The target is an EF-hand domain-containing protein from a fungus of the order Agaricales, and the sequence used may be just one domain of it.

Target sequence: MRAETPEPSRVQGRRNNIANVQLLDDEGGISDQLEVCLKHIFAKYCVPPPPVSVASAKHILLVPPEGAYLSQDGLDQWAKDTNGHPFSQETKEELVEFLDVTESGELTFKGFLQIYQLQTENDEEETWRDLSNHGFDRTLKLVATRTEDITPTEPQP

Starting binder, a nanobody: QVQLQESGGGLVQPGGSLRLSCAASGDVSSIGSLGWYRQSPGKQRELVATIIDNKLIIHVYSVKGRFTISRENAKNAWYLQMNSLKPEDTGVYYCHAVTYDDEKSWGQGTQVTVSS

Predicted starting complex, target first:
């Protein structure tokens, strides 16, 4: 039979497909695209900080330097910026016990990913809220700049 | 000051379920984290699950996928839903709150016994 009803029954939305964004991959791990966003967020607070020339560029995704970690102060600032409060000391002690940390007990990027995997498995909307707080849209694109870029005080044209 | 009261413990067969409740009173808005801990006979008290800033949830590996911590905002209550219970889950379960000022509160505990 060569009588086709080719358009509606065969084309089930391929022409109007929209990019599908996943926070977790098919195995329940952090997706590659989310990991890029989380690198950016982590790098805003990490020690050592990313190079200054990269940090000052608008809409440039930051990458943490090799071996970077969150100090106590960096962890507090991230929590304050993201959740509105720094962590209590007891909470920090709990985090060190269960997450990947340096020998000195400071949160690694792997530990940071563990936080977001746990949070996202429980409620993806909380992770979306965190991403929005850090300038990402629902396609995981950075659409807002940080106010901390080093801006010369030179007038603009 | 925060006061905590647990409820919902009891005796259950392996594979069963229980739902623990932690009711908070006092300065509840000061709570930064609330967790569930358990103490098995002869062991140290250990974290089971915690919720931080009402959104960051940590479960220890041994209960992941079986236990769920949650909050009911309207009641100042937190819950631990425990499914697929095993004899090794037996112990006294405590809720524990830490305020943003690092003040700690413990409940009195509720016994959970999983026995075949």
């Amino acid at each position: 039979m060569r009588a086709e009803t080719p358009e509606p029954s065969r084309v089930q939305g391929r022409r109007n497909n929209i990019a599908n964004v996943q926070l977790l991959d098919d195995e329940g791990g952090i997706s590659d695209q989310l990991e890029v966003c989380l690198k950016h967020i982590f790098a805003k607070y990490c020690v050592p900080p990313p190079p200054v020339s990269v940090a000052s560029a608008k809409h440039i995704l930051l990458v943490p330097p090799e071996g970077a970690y969150l100090s106590q102060d960096g962890l507090d600032q991230w929590a304050k910026d993201t959740n509105g409060h720094p962590f209590s000391q007891e909470t920090k002690e709990e985090l060190v016990e269960f997450l990947d940390v340096t020998e000195s007990g400071e949160l690694t990027f792997k530990g940071f990913l563990q936080i977001y995997q746990l949070q996202t498995e429980n409620d993806e909307e909380e992770t979306w809220r965190d991403l929005s707080n850090h300038g990402f849209d629902r396609t995981l694109k950075l659409v807002a700049t940080r106010t901390e870029d080093i801006t010369p005080t030179e007038p603009q044209p | 000051q925060v006061q905590l009261q647990e409820s919902g413990g009891g005796l259950v067969q392996p594979g069963g379920s229980l739902r623990l409740s932690c009711a908070a009173s006092g300065d509840v808005s000061s709570i930064g984290s609330l967790g569930w801990y358990r103490q098995s006979p002869g062991k140290q008290r250990e974290l089971v699950a915690t919720i931080i800033d009402n959104k960051l949830i940590i479960h220890v590996y041994s209960v992941k996928g079986r236990f769920t911590i949650s909050r009911e905002n309207a009641k100042n209550a937190w819950y631990l839903q425990m499914n697929s219970l095993k004899p090794e889950d037996t112990g006294v379960y405590y809720c524990h709150a830490v305020t943003y000022d690092d003040e700690k509160s413990w409940g009195q505990g509720t016994q959970v016994t999983v026995s075949s």

The site is largely helical, with a loop running from target H85 to S88. It combines acidic residues (E90, E94, E126, D130), polar ones (N83, T91, N122) and hydrophobic ones (F87, L95, F98, I115, L118). Numbering runs sequentially along each chain and follows no antibody scheme. Every structure and outcome here is computed, and no binding has been measured. Each mutant is made from the best design so far and compared with it.

## Y100H

What does Y100H do in the binder's CDR3? It is disfavored by the calculation. Y100 rests against target H85, whereas the histidine mutant cannot be placed with confidence. The smaller ring may offer too little contact in this setting.

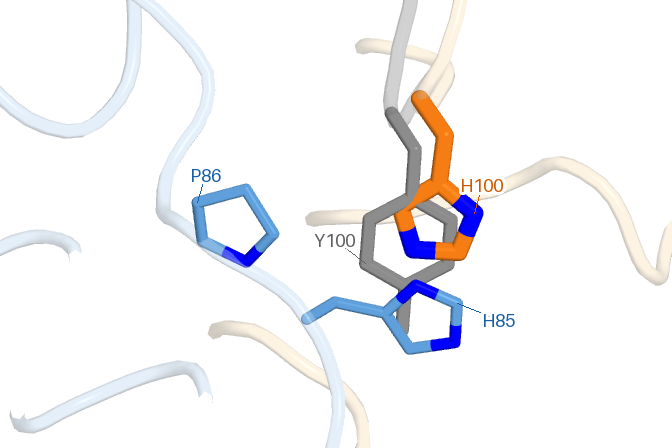
Y100H is overlaid on the earlier pose near target H85 and P86, with the old side chain gray, the new one orange and target residues blue. Only one of the repeated predictions is pictured each time, with dashes for its possible hydrogen bonds; some don't hold up in repeat predictions, and the text doesn't count them.

## D102R

How does D102R, a charge reversal in CDR3, fare? The calculation disfavors it. D102 packs against target Q89 and hydrogen-bonds to the backbone of Q89 and E90, while the mutant has no reliable pose. Aspartate can accept hydrogen bonds from backbone amides, a role that arginine's long, donating side chain probably cannot fill.

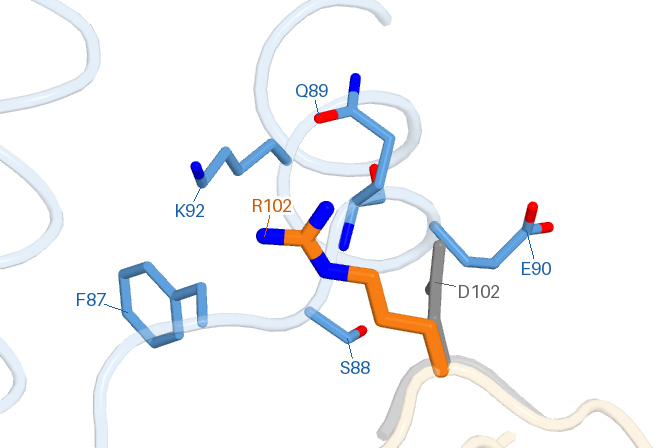
D102R is overlaid on the earlier pose beside target S88, Q89 and E90.

## K55D

What follows from K55D in CDR2? This mutant is disfavored. K55 forms a salt bridge with target D130, hydrogen-bonds to N83 and the T82 backbone, and lies against N83 and E126. Aspartate leaves the pose uncertain, plausibly because it brings a negative charge to an acidic patch.

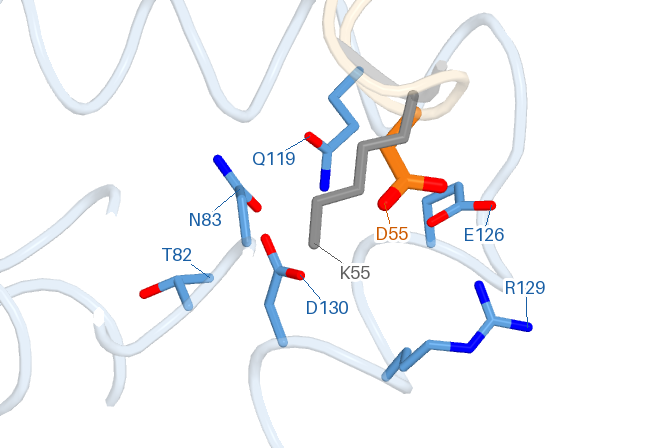
K55D is overlaid on the earlier pose among target T82, N83, E126 and D130.

## K55L

And K55L, with a hydrophobic side chain? The calculation disfavors this too, and yields no dependable pose. Leucine could mimic part of lysine's hydrocarbon stem, but it has no amine to offer target N83 or D130.

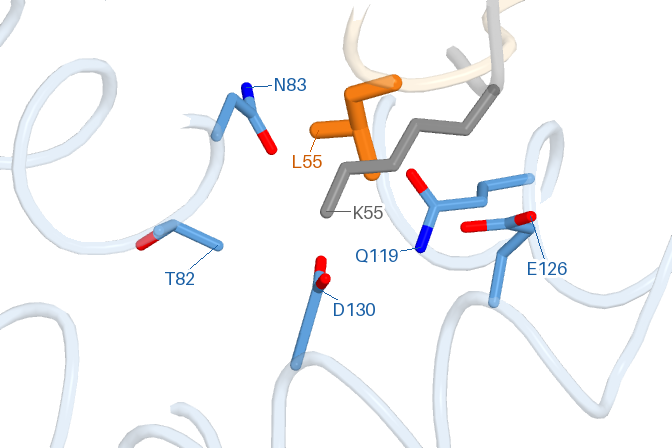
K55L is overlaid on the earlier pose near target N83, E126 and D130.

## K55I

How does the β-branched alternative, K55I, compare? It is also disfavored, with its placement unresolved. Like leucine, isoleucine can form neither lysine's side-chain hydrogen bonds nor its salt bridge to target D130, which suggests that nonpolar bulk is not enough here.

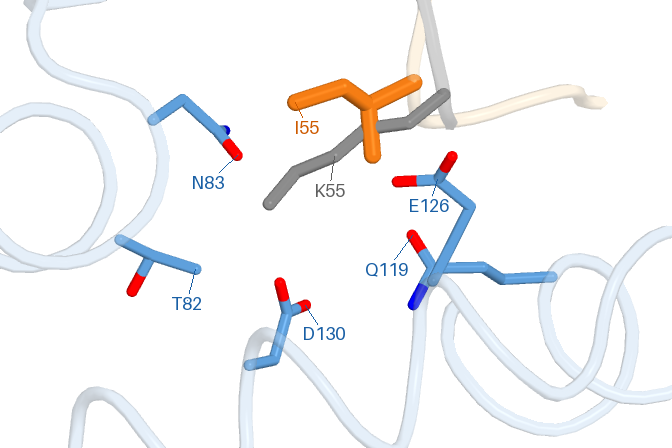
K55I is shown with target T82, N83, E126 and D130.

## T50Y

What happens when T50Y puts a ring in CDR2? The calculation disfavors the mutation. T50 only grazes target E94, and the tyrosine mutant does not settle into a convincing complex. With so little contact to lose, crowding is a possible cause.

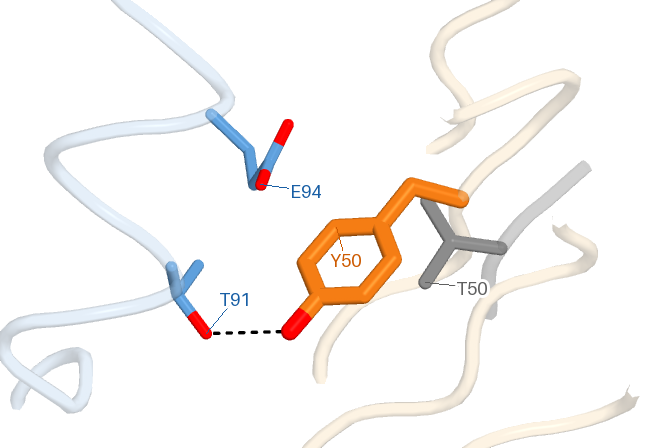
T50Y is shown beside target T91 and E94.

## K55Q

What about K55Q, which is polar but neutral? It is disfavored, again without a trustworthy pose. Glutamine can donate hydrogen bonds but cannot form a salt bridge with target D130. Taken together, the mutants at this position point to lysine's charge, perhaps with its reach, as the important feature.

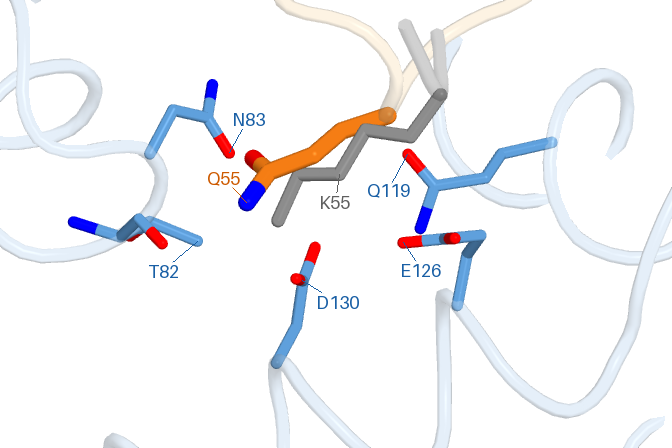
K55Q is overlaid on the earlier pose near target N83, E126 and D130.

## S33K

What does S33K do in CDR1? It is strongly favored by the calculation and becomes the best design so far. S33 hydrogen-bonds to target T91, whereas K33 packs along T91 and E94 and forms a salt bridge with E94. Binder I52 also gains contact with target L95. A longer side chain appears to cover this helix better, and its charge complements the glutamate.

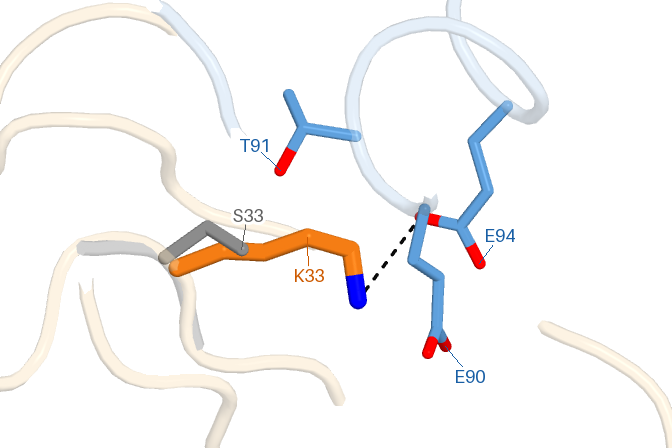
S33K is shown with target E90, T91 and E94.

## D53E

With K33 in place, how does D53E in CDR2 fare? The calculation strongly disfavors it. D53 packs against target N83 and hydrogen-bonds to it, but the glutamate mutant has no credible pose. The charge is unchanged, so the extra methylene may upset the local geometry in this background.

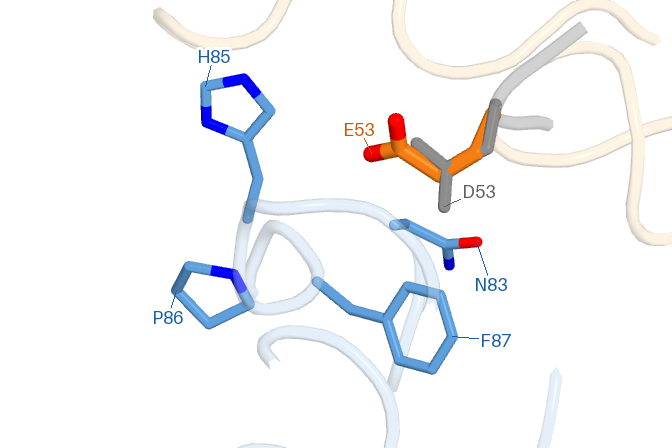
D53E is shown near target N83, H85 and F87.

## K33S/D53N/I58L

What is the combined effect of K33S/D53N/I58L, across CDR1 and CDR2? The mutant is disfavored. Back as serine, binder residue 33 merely brushes target T91 and E94. N53 still touches N83 but lacks the hydrogen bond, and L58 rests on F98 as I58 does. Undoing S33K is a likely cost, although these mutations cannot be separated here.

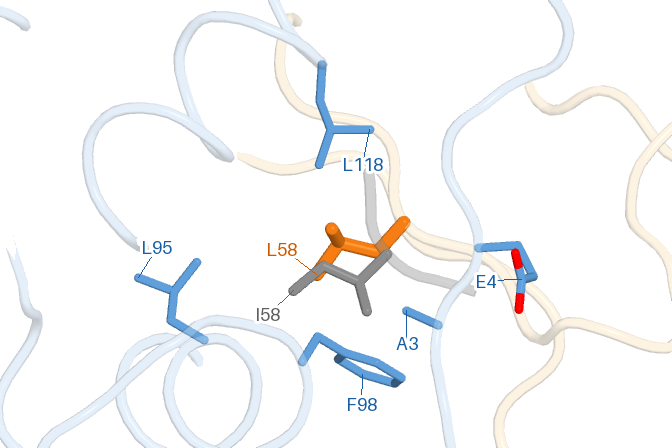
I58L is shown near target L95, F98 and L118.

## I57F/I58A/Y100T

How does I57F/I58A/Y100T, spanning CDR2 and CDR3, compare? It is heavily disfavored, and no clear pose emerges. In the best design so far, I57 packs against target N122, I58 against F98 and Y100 against H85. The mutant adds bulk at the first position and removes it at the others, and any of these changes could be responsible.

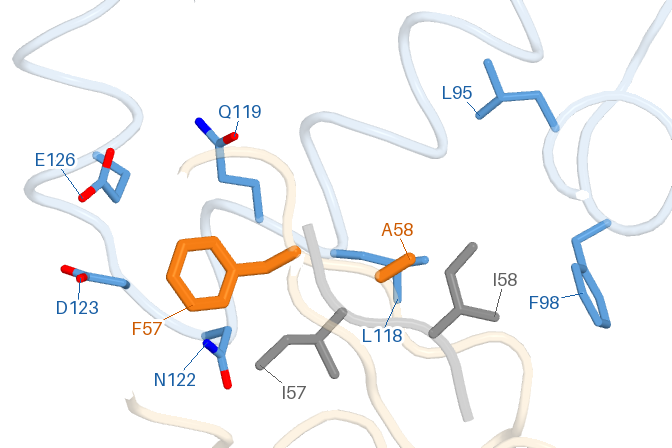
I57F and I58A are shown near target F98, L118 and N122.

## Y100N

What does Y100N do by itself? The calculation disfavors it by a wide margin. Y100 lies against target H85, while N100 keeps no consistent contact with the target. A small amide seems a poor substitute for a ring at this spot.

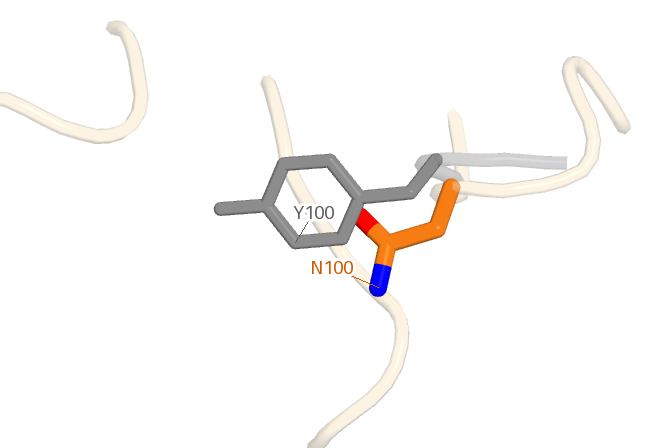
Y100N is shown with the old binder overlaid on the new pose and no target residue close enough to draw.

## K33Y

What changes with K33Y in CDR1? The calculation has no real preference, so K33 stays. Y33 still packs against target T91 and E94, but without the salt bridge. Binder H96 gains a hydrogen bond to target E90, while binder Y37 loses its bond to E94. Since tyrosine does about as well as lysine, covering the helix may matter more than charge.

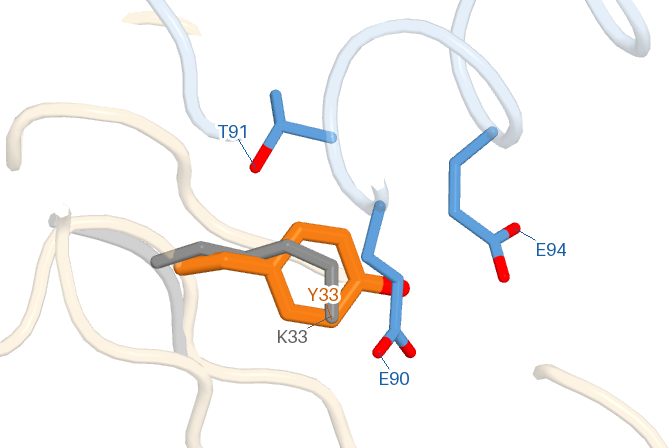
K33Y is shown with target E90, T91 and E94.

## K55E

How does K55E fare in the K33 background? It is strongly disfavored. K55 here hydrogen-bonds to target N83, packs against Q119 and E126, and pairs with D130. Glutamate leaves the complex poorly defined. It is longer than aspartate, but would presumably be repelled by the same acidic residues.

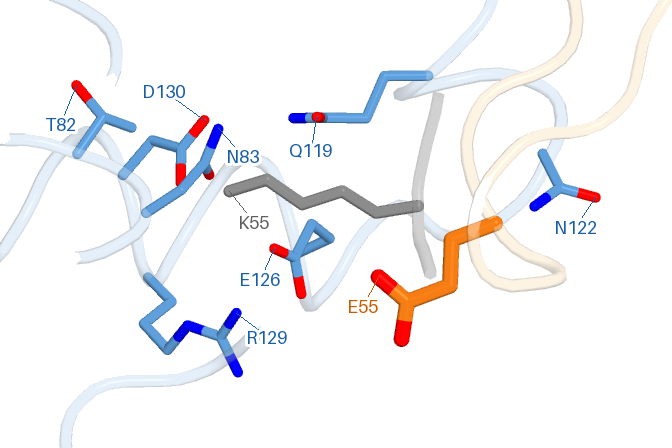
K55E is shown among target N83, Q119, E126 and D130.

## D53E/I58L/Y100H

What happens when D53E/I58L/Y100H are made together? The calculation favors this mutant, and all three mutations are carried forward. E53 packs against target N83 without the aspartate's hydrogen bond, L58 stays on F98, and H100 stays on H85. Binder K33 gains contact with target E90.

These similar contacts do not explain the improvement. D53E and Y100H are each disfavored alone, the latter in the starting design, and I58L is never tested alone. No single mutation can take the credit, and their effects appear to depend on context.

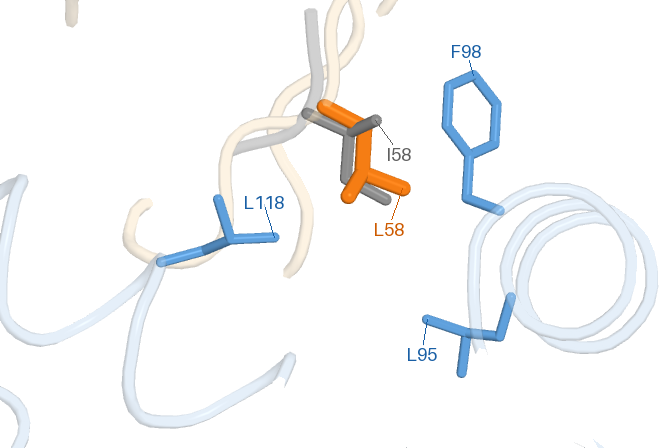
I58L is shown with target L95, F98 and L118.

## E53Y/I57S/V98P

What comes of E53Y/I57S/V98P in CDR2 and CDR3? It is sharply disfavored and cannot be positioned reliably. Before the change, E53 touches target N83, I57 touches N122 and V98 touches E90. Tyrosine adds bulk, serine removes packing surface and proline constrains the backbone, but their individual effects are unknown.

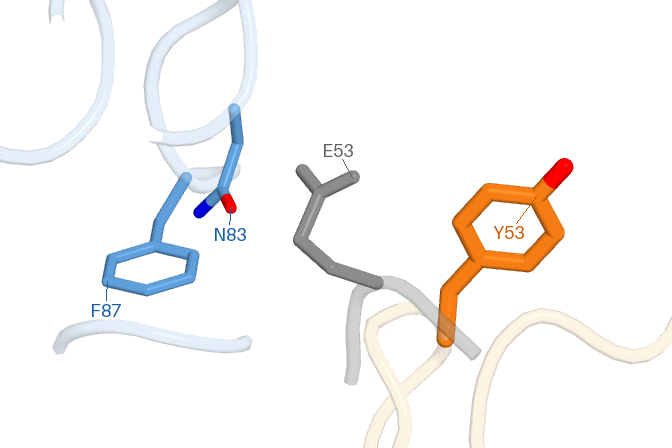
E53Y is shown beside target N83 and F87.

## L58T

How does L58T in CDR2 fare? The calculation strongly disfavors it. L58 packs against target F98, and with threonine the pose becomes doubtful. Both leucine and isoleucine can make this contact, so a smaller, more polar side chain probably suits the aromatic ring poorly.

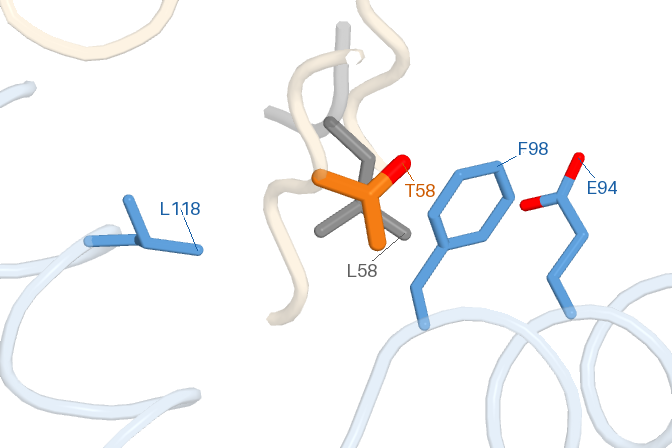
L58T is shown near target E94, F98 and L118.

## H59L

What does H59L do at the neighboring CDR2 position? It is favored by the calculation and is kept. Histidine and leucine alike make only glancing contact with target F98. The gains lie elsewhere: binder E53 packs against target F87, binder H96 hydrogen-bonds to target E90, and binder K104 packs against E90. The effect may be indirect, through a shift in how the nanobody sits.

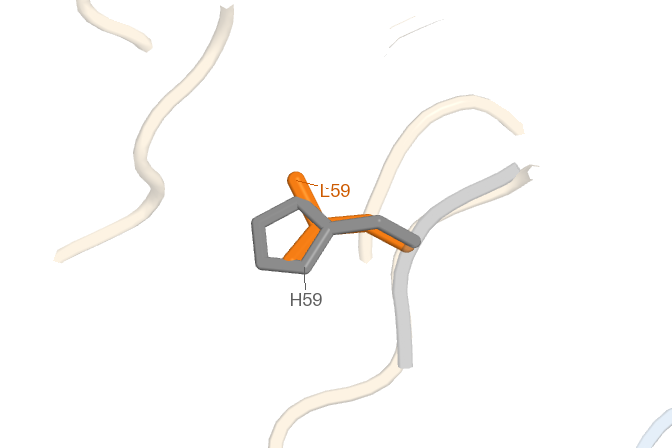
H59L is shown with no target residue close enough to draw.

## The overall best design

The best design carries S33K/D53E/I58L/H59L/Y100H. The calculation strongly favors it over the start, and its predicted interface is confident.

Final sequence: QVQLQESGGGLVQPGGSLRLSCAASGDVSSIGKLGWYRQSPGKQRELVATIIENKLILLVYSVKGRFTISRENAKNAWYLQMNSLKPEDTGVYYCHAVTHDDEKSWGQGTQVTVSS

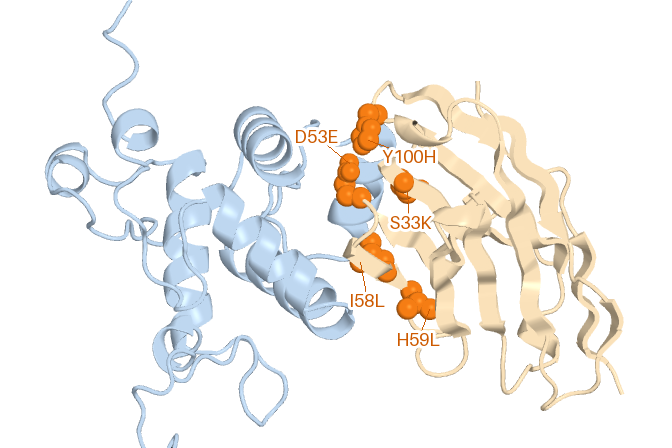
The whole final complex is shown with the target pale blue, the binder pale orange and the side chains that differ from the start as orange spheres.

## What this target wants

The predictions favor complementing both acidic patches. Binder K55 reaches target D130 and N83, and every replacement tried is disfavored. At target E90 and E94, binder K33 and K104 supply salt bridges, while Y37 and H96 supply hydrogen bonds. Position 33 seems chiefly to need a large side chain, either lysine or tyrosine.

Between these patches, the predictions favor hydrophobic packing: binder L47 and L58 on target F98, I52 on F87 and L95, and L56 on I115 and L118. Of these, only position 58 is varied. Leucine is also preferred to histidine at binder position 59, despite little direct contact.

Around the target's loop, the favored designs keep a ring at binder position 100 against H85, an acidic residue at 53 against N83, and D102 by the Q89 backbone. The choice of tyrosine or histidine at 100, and aspartate or glutamate at 53, appears to depend on the accompanying mutations.

The predictions argue against acidic or neutral residues at binder position 55, small polar residues at 33, 58 or 100, tyrosine at 50 and arginine at 102.